User: In the CDR3 of this nanobody, a tryptophan sits among tryptophans, a proline and an isoleucine of its target. The target is a DUF551 domain-containing protein from Bacillales.
Target sequence: MERLTDEVQTGVFATLKNHKSESGEFSKYEAFYNYSFAVTRLKQFEDAVAPHPIDEWHEDIGDVLWWLFPIQEPPYCGSPLDSNWPNFHTHWTPLIIPGEPDFQNSKEV
Starting nanobody: QVQLVESGGGLVQAGGSLRLSCAASGSVFSDNPSGWYRQAPGKQRELVAAINRRDEIRYADSVKGRFTLSRDNAKNTVYLQMNSLKPEDTAVYYCNVWVKRVYWGQGTQVTVSS

Predicted starting complex, target first:
């Protein structure tokens, strides 16, 4: 996931990347937009790392990452519908699909 | 709908044995993953033993060598043979099965006294 914040090193707690006031002041509309954007992205991070119990999975959800806690092995990617699904995991997390890479920036042979 | 009924729990002395049974309302175990979980008071439900669609069985480290999962597809029943029981095995034991989603039984109490 894309990081929304910079580290606090100068007495500023954090700022939104590319959402800074030109004058150093924010209108109430700019403040609402920045807050709403940050909270929406925080929720995406919280959802992506929050494990769900196996009771909440059903076939309409599709493939997910399956975890055995405590974690001692990589997650299984798939679903209980797979013939080789291991059936020992305790939790799952959503499968986060990355954006397509920029192929024009990959100029190596 | 799938209904599961566990039985065979009870009070047993440490070092003793119990055999749990999980009967299904239909022929579900031959084609679907199933397993046994347990929950002690104040703790989260944890894996005990599970079997996948390829009949590969995994046990929790804490029960490996002492507990044995088996299945009788003709009787629509899954078993958990528990040997060398310890007080820390005290819990409610649940069976489950995966048919498009997970179904659980109501549980059976196992109490191991020292």
């Amino acid at each position: 996931m894309e990081r929304l914040t910079d580290e606090v090193q100068t007495g500023v707690f954090a700022t939104l990347k590319n959402h800074k006031s030109e004058s150093g002041e924010f209108s109430k509309y700019e403040a609402f937009y920045n807050y709403s954007f940050a909270v929406t992205r925080l929720k995406q991070f919280e959802d992506a790392v929050a494990p769900h119990p196996i009771d909440e999975w059903h076939e309409d959800i599709g493939d997910v990452l399956w975890w055995l806690f405590p974690i001692q092995e990589p997650p299984y990617c798939g679903s209980p519908l797979d013939s080789n699904w291991p059936n020992f995991h305790t939790h799952w997390t959503p499968l986060i699909i990355p954006g397509e890479p920029d192929f024009q920036n990959s100029k190596e042979v | 709908q799938v209904q599961l009924v566990e039985s065979g729990g009870g009070l047993v002395q440490a070092g003793g044995s119990l055999r749990l049974s999980c009967a299904a309302s239909g022929s579900v175990f031959s084609d679907n993953p199933s397993g046994w979980y347990r929950q002690a008071p104040g703790k989260q439900r944890e894996l005990v033993a599970a079997i996948n669609r390829r009949d590969e069985i995994r046990y929790a480290d804490s029960v490996k060598g002492r507990f044995t999962l088996s299945r009788d597809n003709a009787k629509n029943t899954v078993y958990l043979q528990m040997n060398s029981l310890k007080p820390e095995d005290t819990a409610v034991y649940y069976c489950n099965v995966w048919v498009k989603r997970v179904y659980w039984g109501q549980g059976t109490q196992v109490t191991v006294s020292s």
What surrounds that tryptophan, and what else holds the two together?

Expert: Numbering each chain sequentially, it is the binder's W98, which packs against the target's I54, W57, W66 and P80 and hydrogen-bonds to the target's N87. Around it, the binder's CDR2 runs along the target's loop from P80 to F88, while K100, R45 and W104 face the acidic residues D55 and E59. All structures and binding outcomes here come from a computational model, not from experiments, so whether any design really binds is unknown.

User: The first mutant combines W98M with I51V and N52V in CDR2. How does it do?

Expert: It ranks worse than the starting design. I51 gives a backbone hydrogen bond to the target's N87, and N52 packs on P86. The mutant's pose is too uncertain to show what replaces these contacts. Methionine has no aromatic ring and cannot hydrogen-bond to N87 as tryptophan does, which probably hurts, though the substitutions are not separated. The start remains the working design.

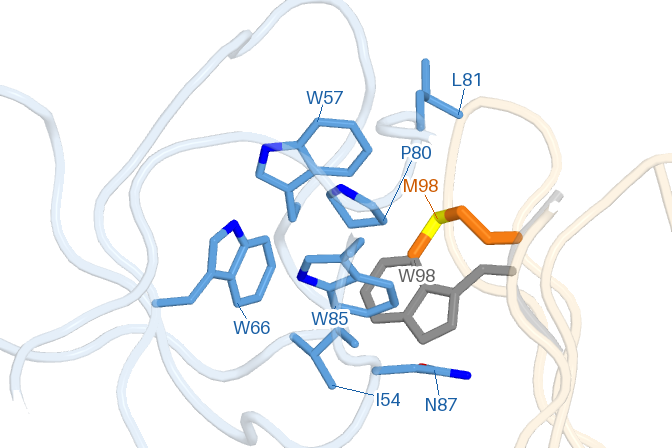
W98M, with the old side chain gray, the new one orange, and the target's I54, W57, W66, P80 and N87 blue. The close-ups each come from a single predicted structure, whose polar contacts are dashed; a bond that most other predictions lack is treated as absent in the text.

User: Next, R53Y and R58S in CDR2, with R101Y in CDR3?

Expert: This mutant is predicted to bind more weakly. In the working design, the R53 side chain hydrogen-bonds to the backbone of the target's P80 and packs on S83, R58 lies against F88, and R101 lies against H58. The new contacts cannot be read reliably. Serine is much smaller than arginine, so it may cover F88 poorly. Nothing is carried forward.

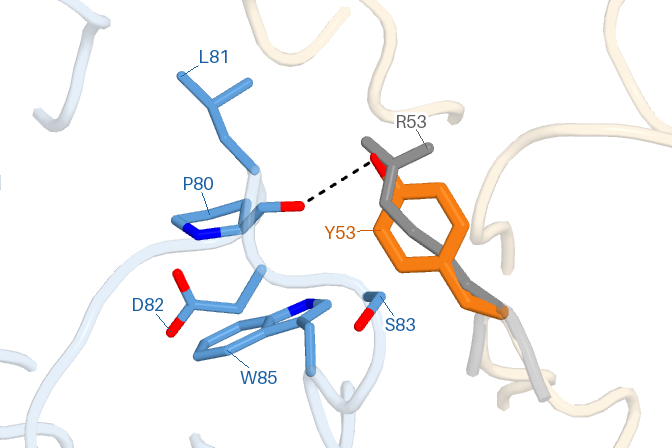
R53Y beside the target's P80, L81, D82 and S83.

User: And P33A in CDR1 together with R58H in CDR2?

Expert: Predicted affinity increases by a large margin, so both substitutions enter the working design. A33 still touches the target's W85 and N87, and H58 still packs on F88. Nearby, R53 gains a hydrogen bond to the backbone of L81, while W98 loses its contact with W66. Histidine's aromatic ring may suit F88 better than arginine's flexible chain, but these modest contact changes do not explain so large a gain, nor show which substitution drives it.

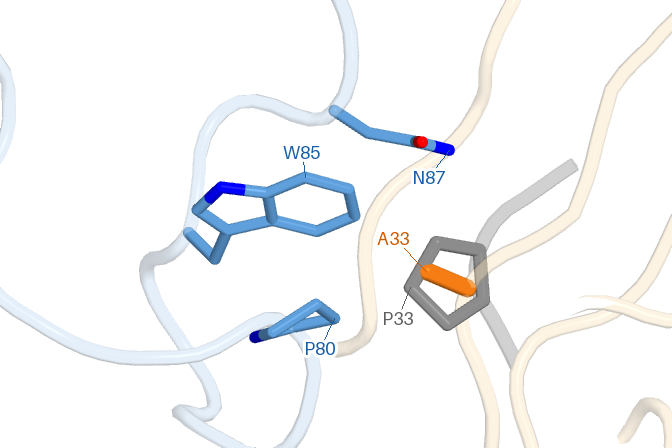
P33A beside the target's P80, W85 and N87.

User: What do R53N and R54Y, neighbours in CDR2, do to that design?

Expert: The mutant ranks worse. R53 had bonded to the backbone of the target's L81 and packed on L81 and S83; N53 only grazes D82 and S83, probably because asparagine is shorter. Y54 keeps R54's contacts with S83 and N84. Elsewhere, A33, N52 and W98 each lose a contact with W85, while V102 gains one with I54. The working design keeps both arginines.

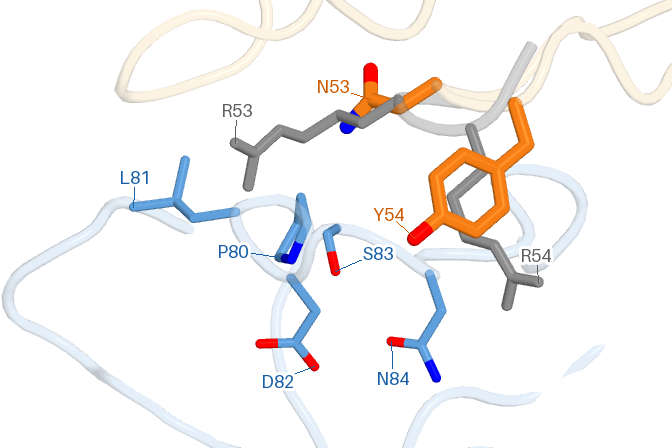
R53N and R54Y near the target's P80, L81, D82, S83 and N84.

User: Now S34I in CDR1, I51V in CDR2 and K100Y in CDR3?

Expert: Predicted affinity decreases. Positions 34 and 51 both hold on to the target's N87 through their own backbone, so those bonds survive the new side chains. Y100 keeps K100's backbone bond and packing with E59 but, being uncharged, loses the salt bridge. That is the clearest visible change, yet the trial cannot show that it causes the drop. The working design stands.

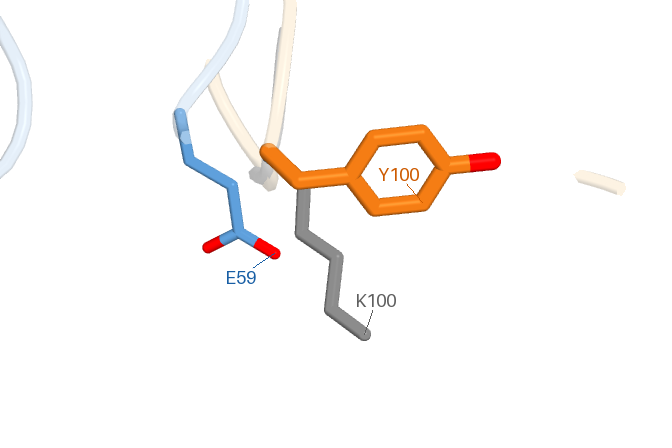
K100Y facing the target's E59.

User: How about I51N and H58L in CDR2, plus V102N in CDR3?

Expert: This one ranks far worse. Before the change, I51 bonds to the target's N87 through its backbone, H58 packs on F88, and V102 makes only light contact with I54 and D55. No dependable pose shows what follows. Polar asparagine is probably a poor neighbour for the oily I54, but the blame cannot be divided among the substitutions. None is kept.

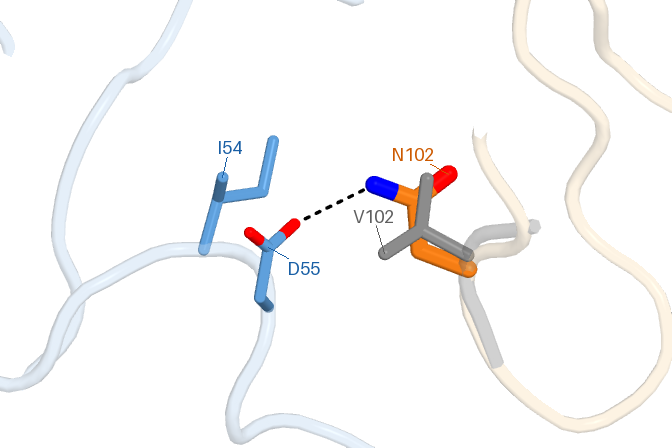
V102N near the target's I54 and D55.

User: The next mutant pairs H58A with W98F. What is the outcome?

Expert: It is predicted to bind much more weakly. H58 covers the target's F88, while W98 packs on I54, W57, P80 and W85 and hydrogen-bonds to N87. The new arrangement is not predicted with confidence. Phenylalanine keeps an aromatic ring but cannot make the bond to N87, a likely handicap; alanine also leaves little to cover F88. H58 and W98 stay.

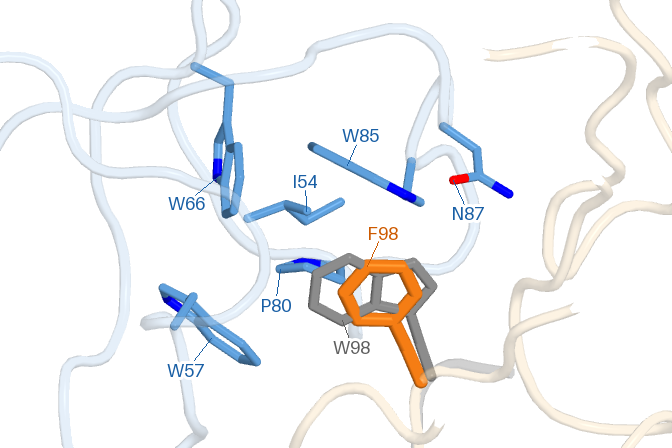
W98F among the target's I54, W57, W66, P80, W85 and N87.

User: Then R54G in CDR2, with K100T and V102L in CDR3?

Expert: The mutant ranks better, and all these substitutions join P33A and R58H in the working design. G54 swaps side-chain packing on the target's S83 and N84 for a backbone-to-backbone hydrogen bond with S83. T100 gives up the salt bridge to E59 but keeps the backbone bond and packing there. L102 now packs firmly on I54, plausibly because leucine is a larger oily side chain than valine. W98 regains W66, while A33 loses N87 and W104 loses I54. Which substitution helps most is unresolved.

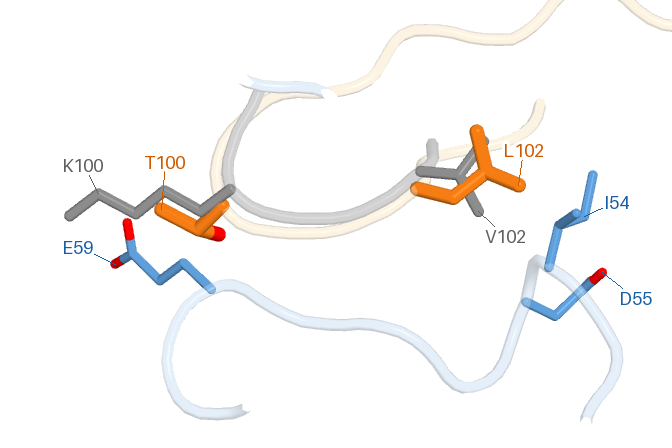
K100T and V102L near the target's I54, D55 and E59.

User: On that design, what follows from S34T, R53G and L102P?

Expert: Predicted affinity decreases sharply. T34 retains the backbone bond to the target's N87. R53, however, had bonded to the backbone of L81 and packed on L81 and S83, whereas G53 has no side chain to do this and only brushes S83. P102 shifts from I54 to D55, and W104 picks up I54. The loss of arginine's reach is a likely contributor, not a proven one. The working design is unchanged.

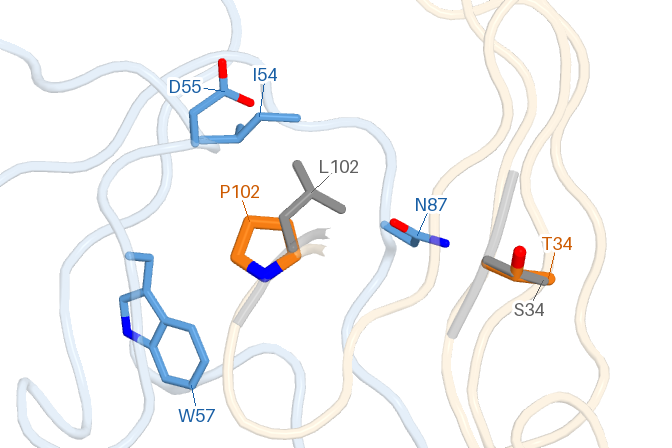
L102P and S34T near the target's I54, D55, W57 and N87.

User: And I51N with R53Y, both in CDR2?

Expert: It ranks worse. N51 preserves the backbone bond to the target's N87. Y53 still packs on S83 but loses both the packing on L81 and the bond to its backbone, perhaps because tyrosine's rigid ring cannot follow arginine's path. A33 trades W85 for N87, and N52 loses its bond to the backbone of W85. R53 and I51 remain.

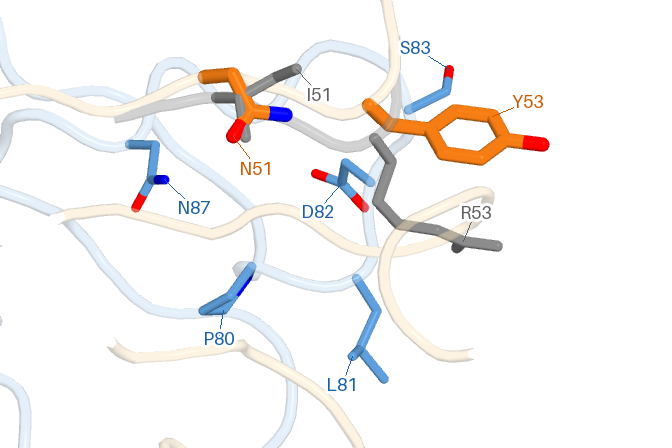
R53Y and I51N near the target's P80, L81, D82, S83 and N87.

User: What if arginine goes in at several places: G54R, H58R and T100R?

Expert: Such a mutant is predicted to bind more weakly. R54 packs on the target's S83 and N84 but loses the backbone bond G54 makes with S83; a bulky side chain may hinder that close approach. R58 still touches F88. R100 keeps the backbone bond and packing with E59, yet no salt bridge appears despite the opposite charges. A33 and W98 also lose W85, though A33 gains N87. The working design keeps G54, H58 and T100.

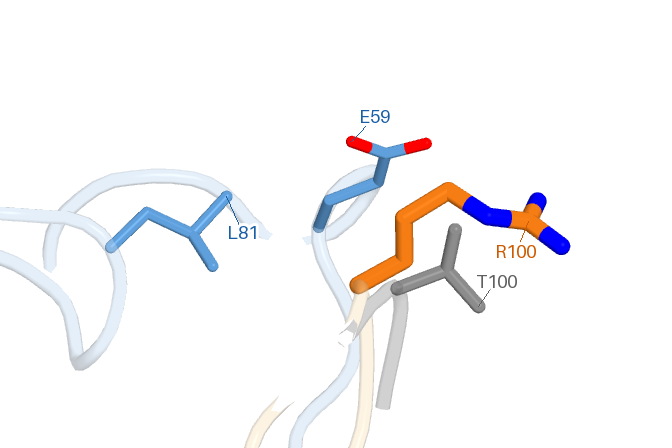
T100R near the target's E59 and L81.

User: How does T100W with L102Q, both in CDR3, compare?

Expert: Far worse in the ranking. T100 sits beside the target's E59, with a backbone bond and packing, and L102 packs on I54. The mutant's contacts are too uncertain to interpret. Tryptophan is far bulkier than threonine and may crowd the site, but glutamine's share in the loss is unknown. Neither is adopted.

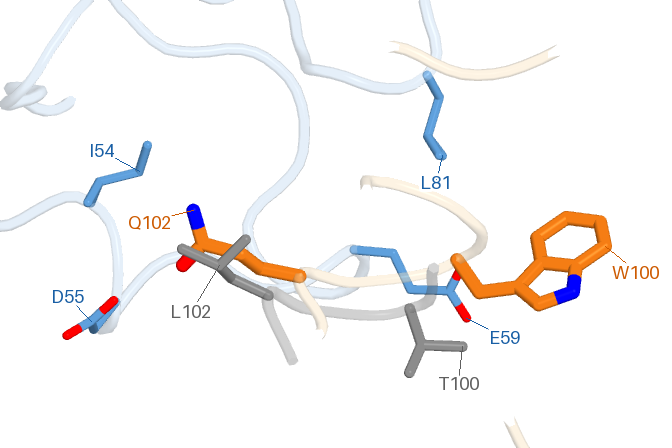
T100W and L102Q near the target's I54, D55, E59 and L81.

User: N52D in CDR2 and L102G in CDR3?

Expert: A large drop in predicted affinity. The N52 side chain hydrogen-bonds to the backbone of the target's S83 and W85, and L102 packs on I54. What the mutant does instead is unclear from its pose. Glycine has no side chain to cover I54, which probably costs something; the effect of aspartate cannot be isolated. N52 and L102 stay in place.

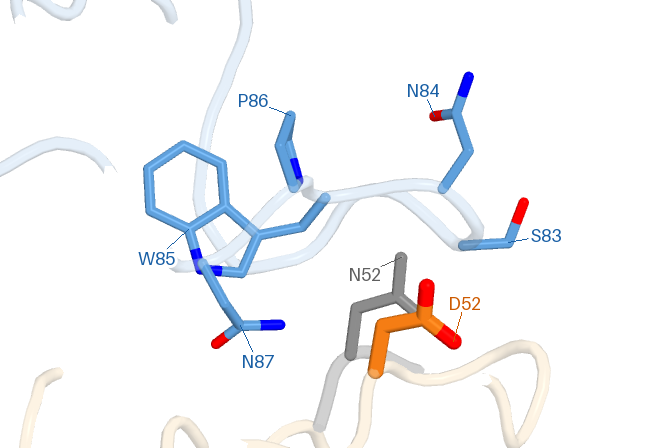
N52D near the target's S83, N84, W85, P86 and N87.

User: Does R101L with L102F change the picture?

Expert: Yes, for the worse: the mutant is predicted to bind much more weakly. R101 packs on the target's H58 and L102 on I54, and no trustworthy pose shows their replacements at work. Phenylalanine is oily like leucine but larger, so it may not fit beside I54. With R101 altered too, that remains a guess. The working design holds.

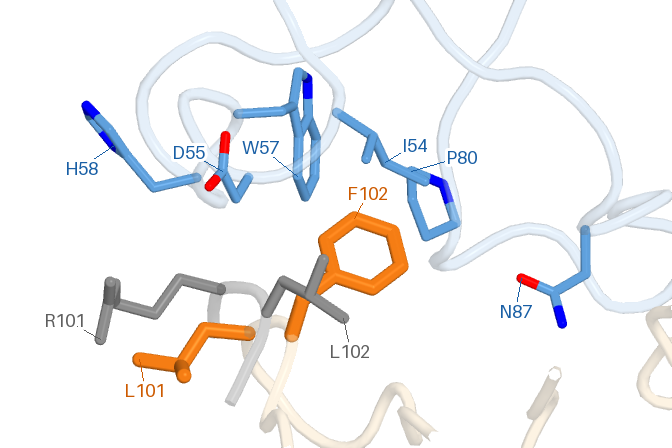
L102F and R101L near the target's I54, D55, W57, H58, P80 and N87.

User: Next come N52L and R53W, side by side in CDR2.

Expert: This mutant ranks far worse. N52 and R53 both use their side chains to hydrogen-bond to the target's backbone, N52 at S83 and W85, R53 at L81. The new pose is unreliable, but leucine cannot hydrogen-bond through its side chain, a plausible part of the loss. Both original residues are retained.

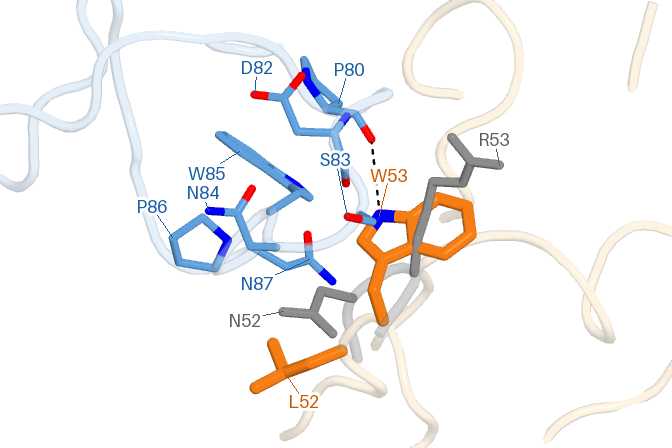
R53W and N52L near the target's P80, D82, S83, N84, W85, P86 and N87.

User: And S34Y in CDR1 with T100V in CDR3?

Expert: Predicted affinity is essentially unchanged, so the working design stays as it is. Y34 keeps the backbone bond to the target's N87, and V100 keeps the backbone bond and packing with E59, perhaps because valine is close to threonine in size. F29 gains L81, while A33 loses W85 and Y37 loses I54.

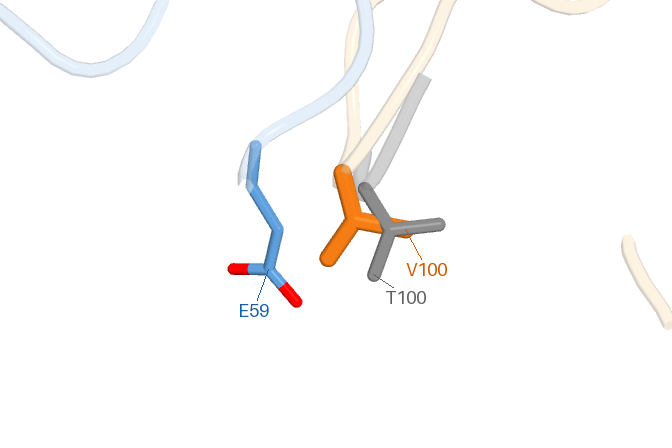
T100V beside the target's E59.

User: Which design leads at the end, and what does it carry?

Expert: The best is the working design with P33A, R54G, R58H, K100T and V102L. It is predicted to bind far more tightly than the start, with moderate confidence in its interface.
Final design: QVQLVESGGGLVQAGGSLRLSCAASGSVFSDNASGWYRQAPGKQRELVAAINRGDEIHYADSVKGRFTLSRDNAKNTVYLQMNSLKPEDTAVYYCNVWVTRLYWGQGTQVTVSS

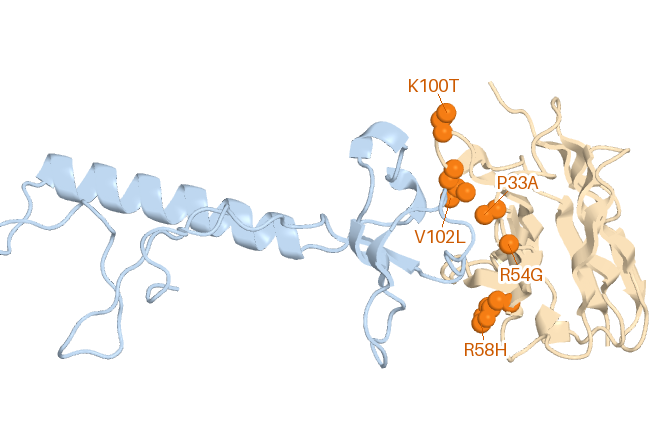
The whole final complex, target pale blue and binder pale orange, with A33, G54, H58, T100 and L102 as orange spheres.

User: So what does this target want from a binder?

Expert: The predictions favor a tryptophan at 98, aromatic and able to hydrogen-bond, among the target's I54, W57, W66, P80, W85 and N87; mutants with methionine or phenylalanine there rank worse. They favor arginine at 53 and asparagine at 52, whose side chains bond to the target's backbone between L81 and W85. Every replacement tried at either position belongs to a weaker mutant.

Histidine at 58 looks best against F88, ahead of arginine, serine, alanine or leucine, and leucine at 102 suits I54 better than smaller, polar or bulkier choices. Glycine at 54 allows a backbone bond with S83. At 100, a small residue such as threonine or valine serves beside E59; a salt bridge there seems dispensable, and large side chains are best avoided. Positions 34 and 51 hold N87 through their backbone, so their side chains seem to matter less.

Nearly all these substitutions were tested in combination, so each lesson is a leaning, not an isolated effect. The benefit of alanine at 33, for instance, was never separated from that of histidine at 58.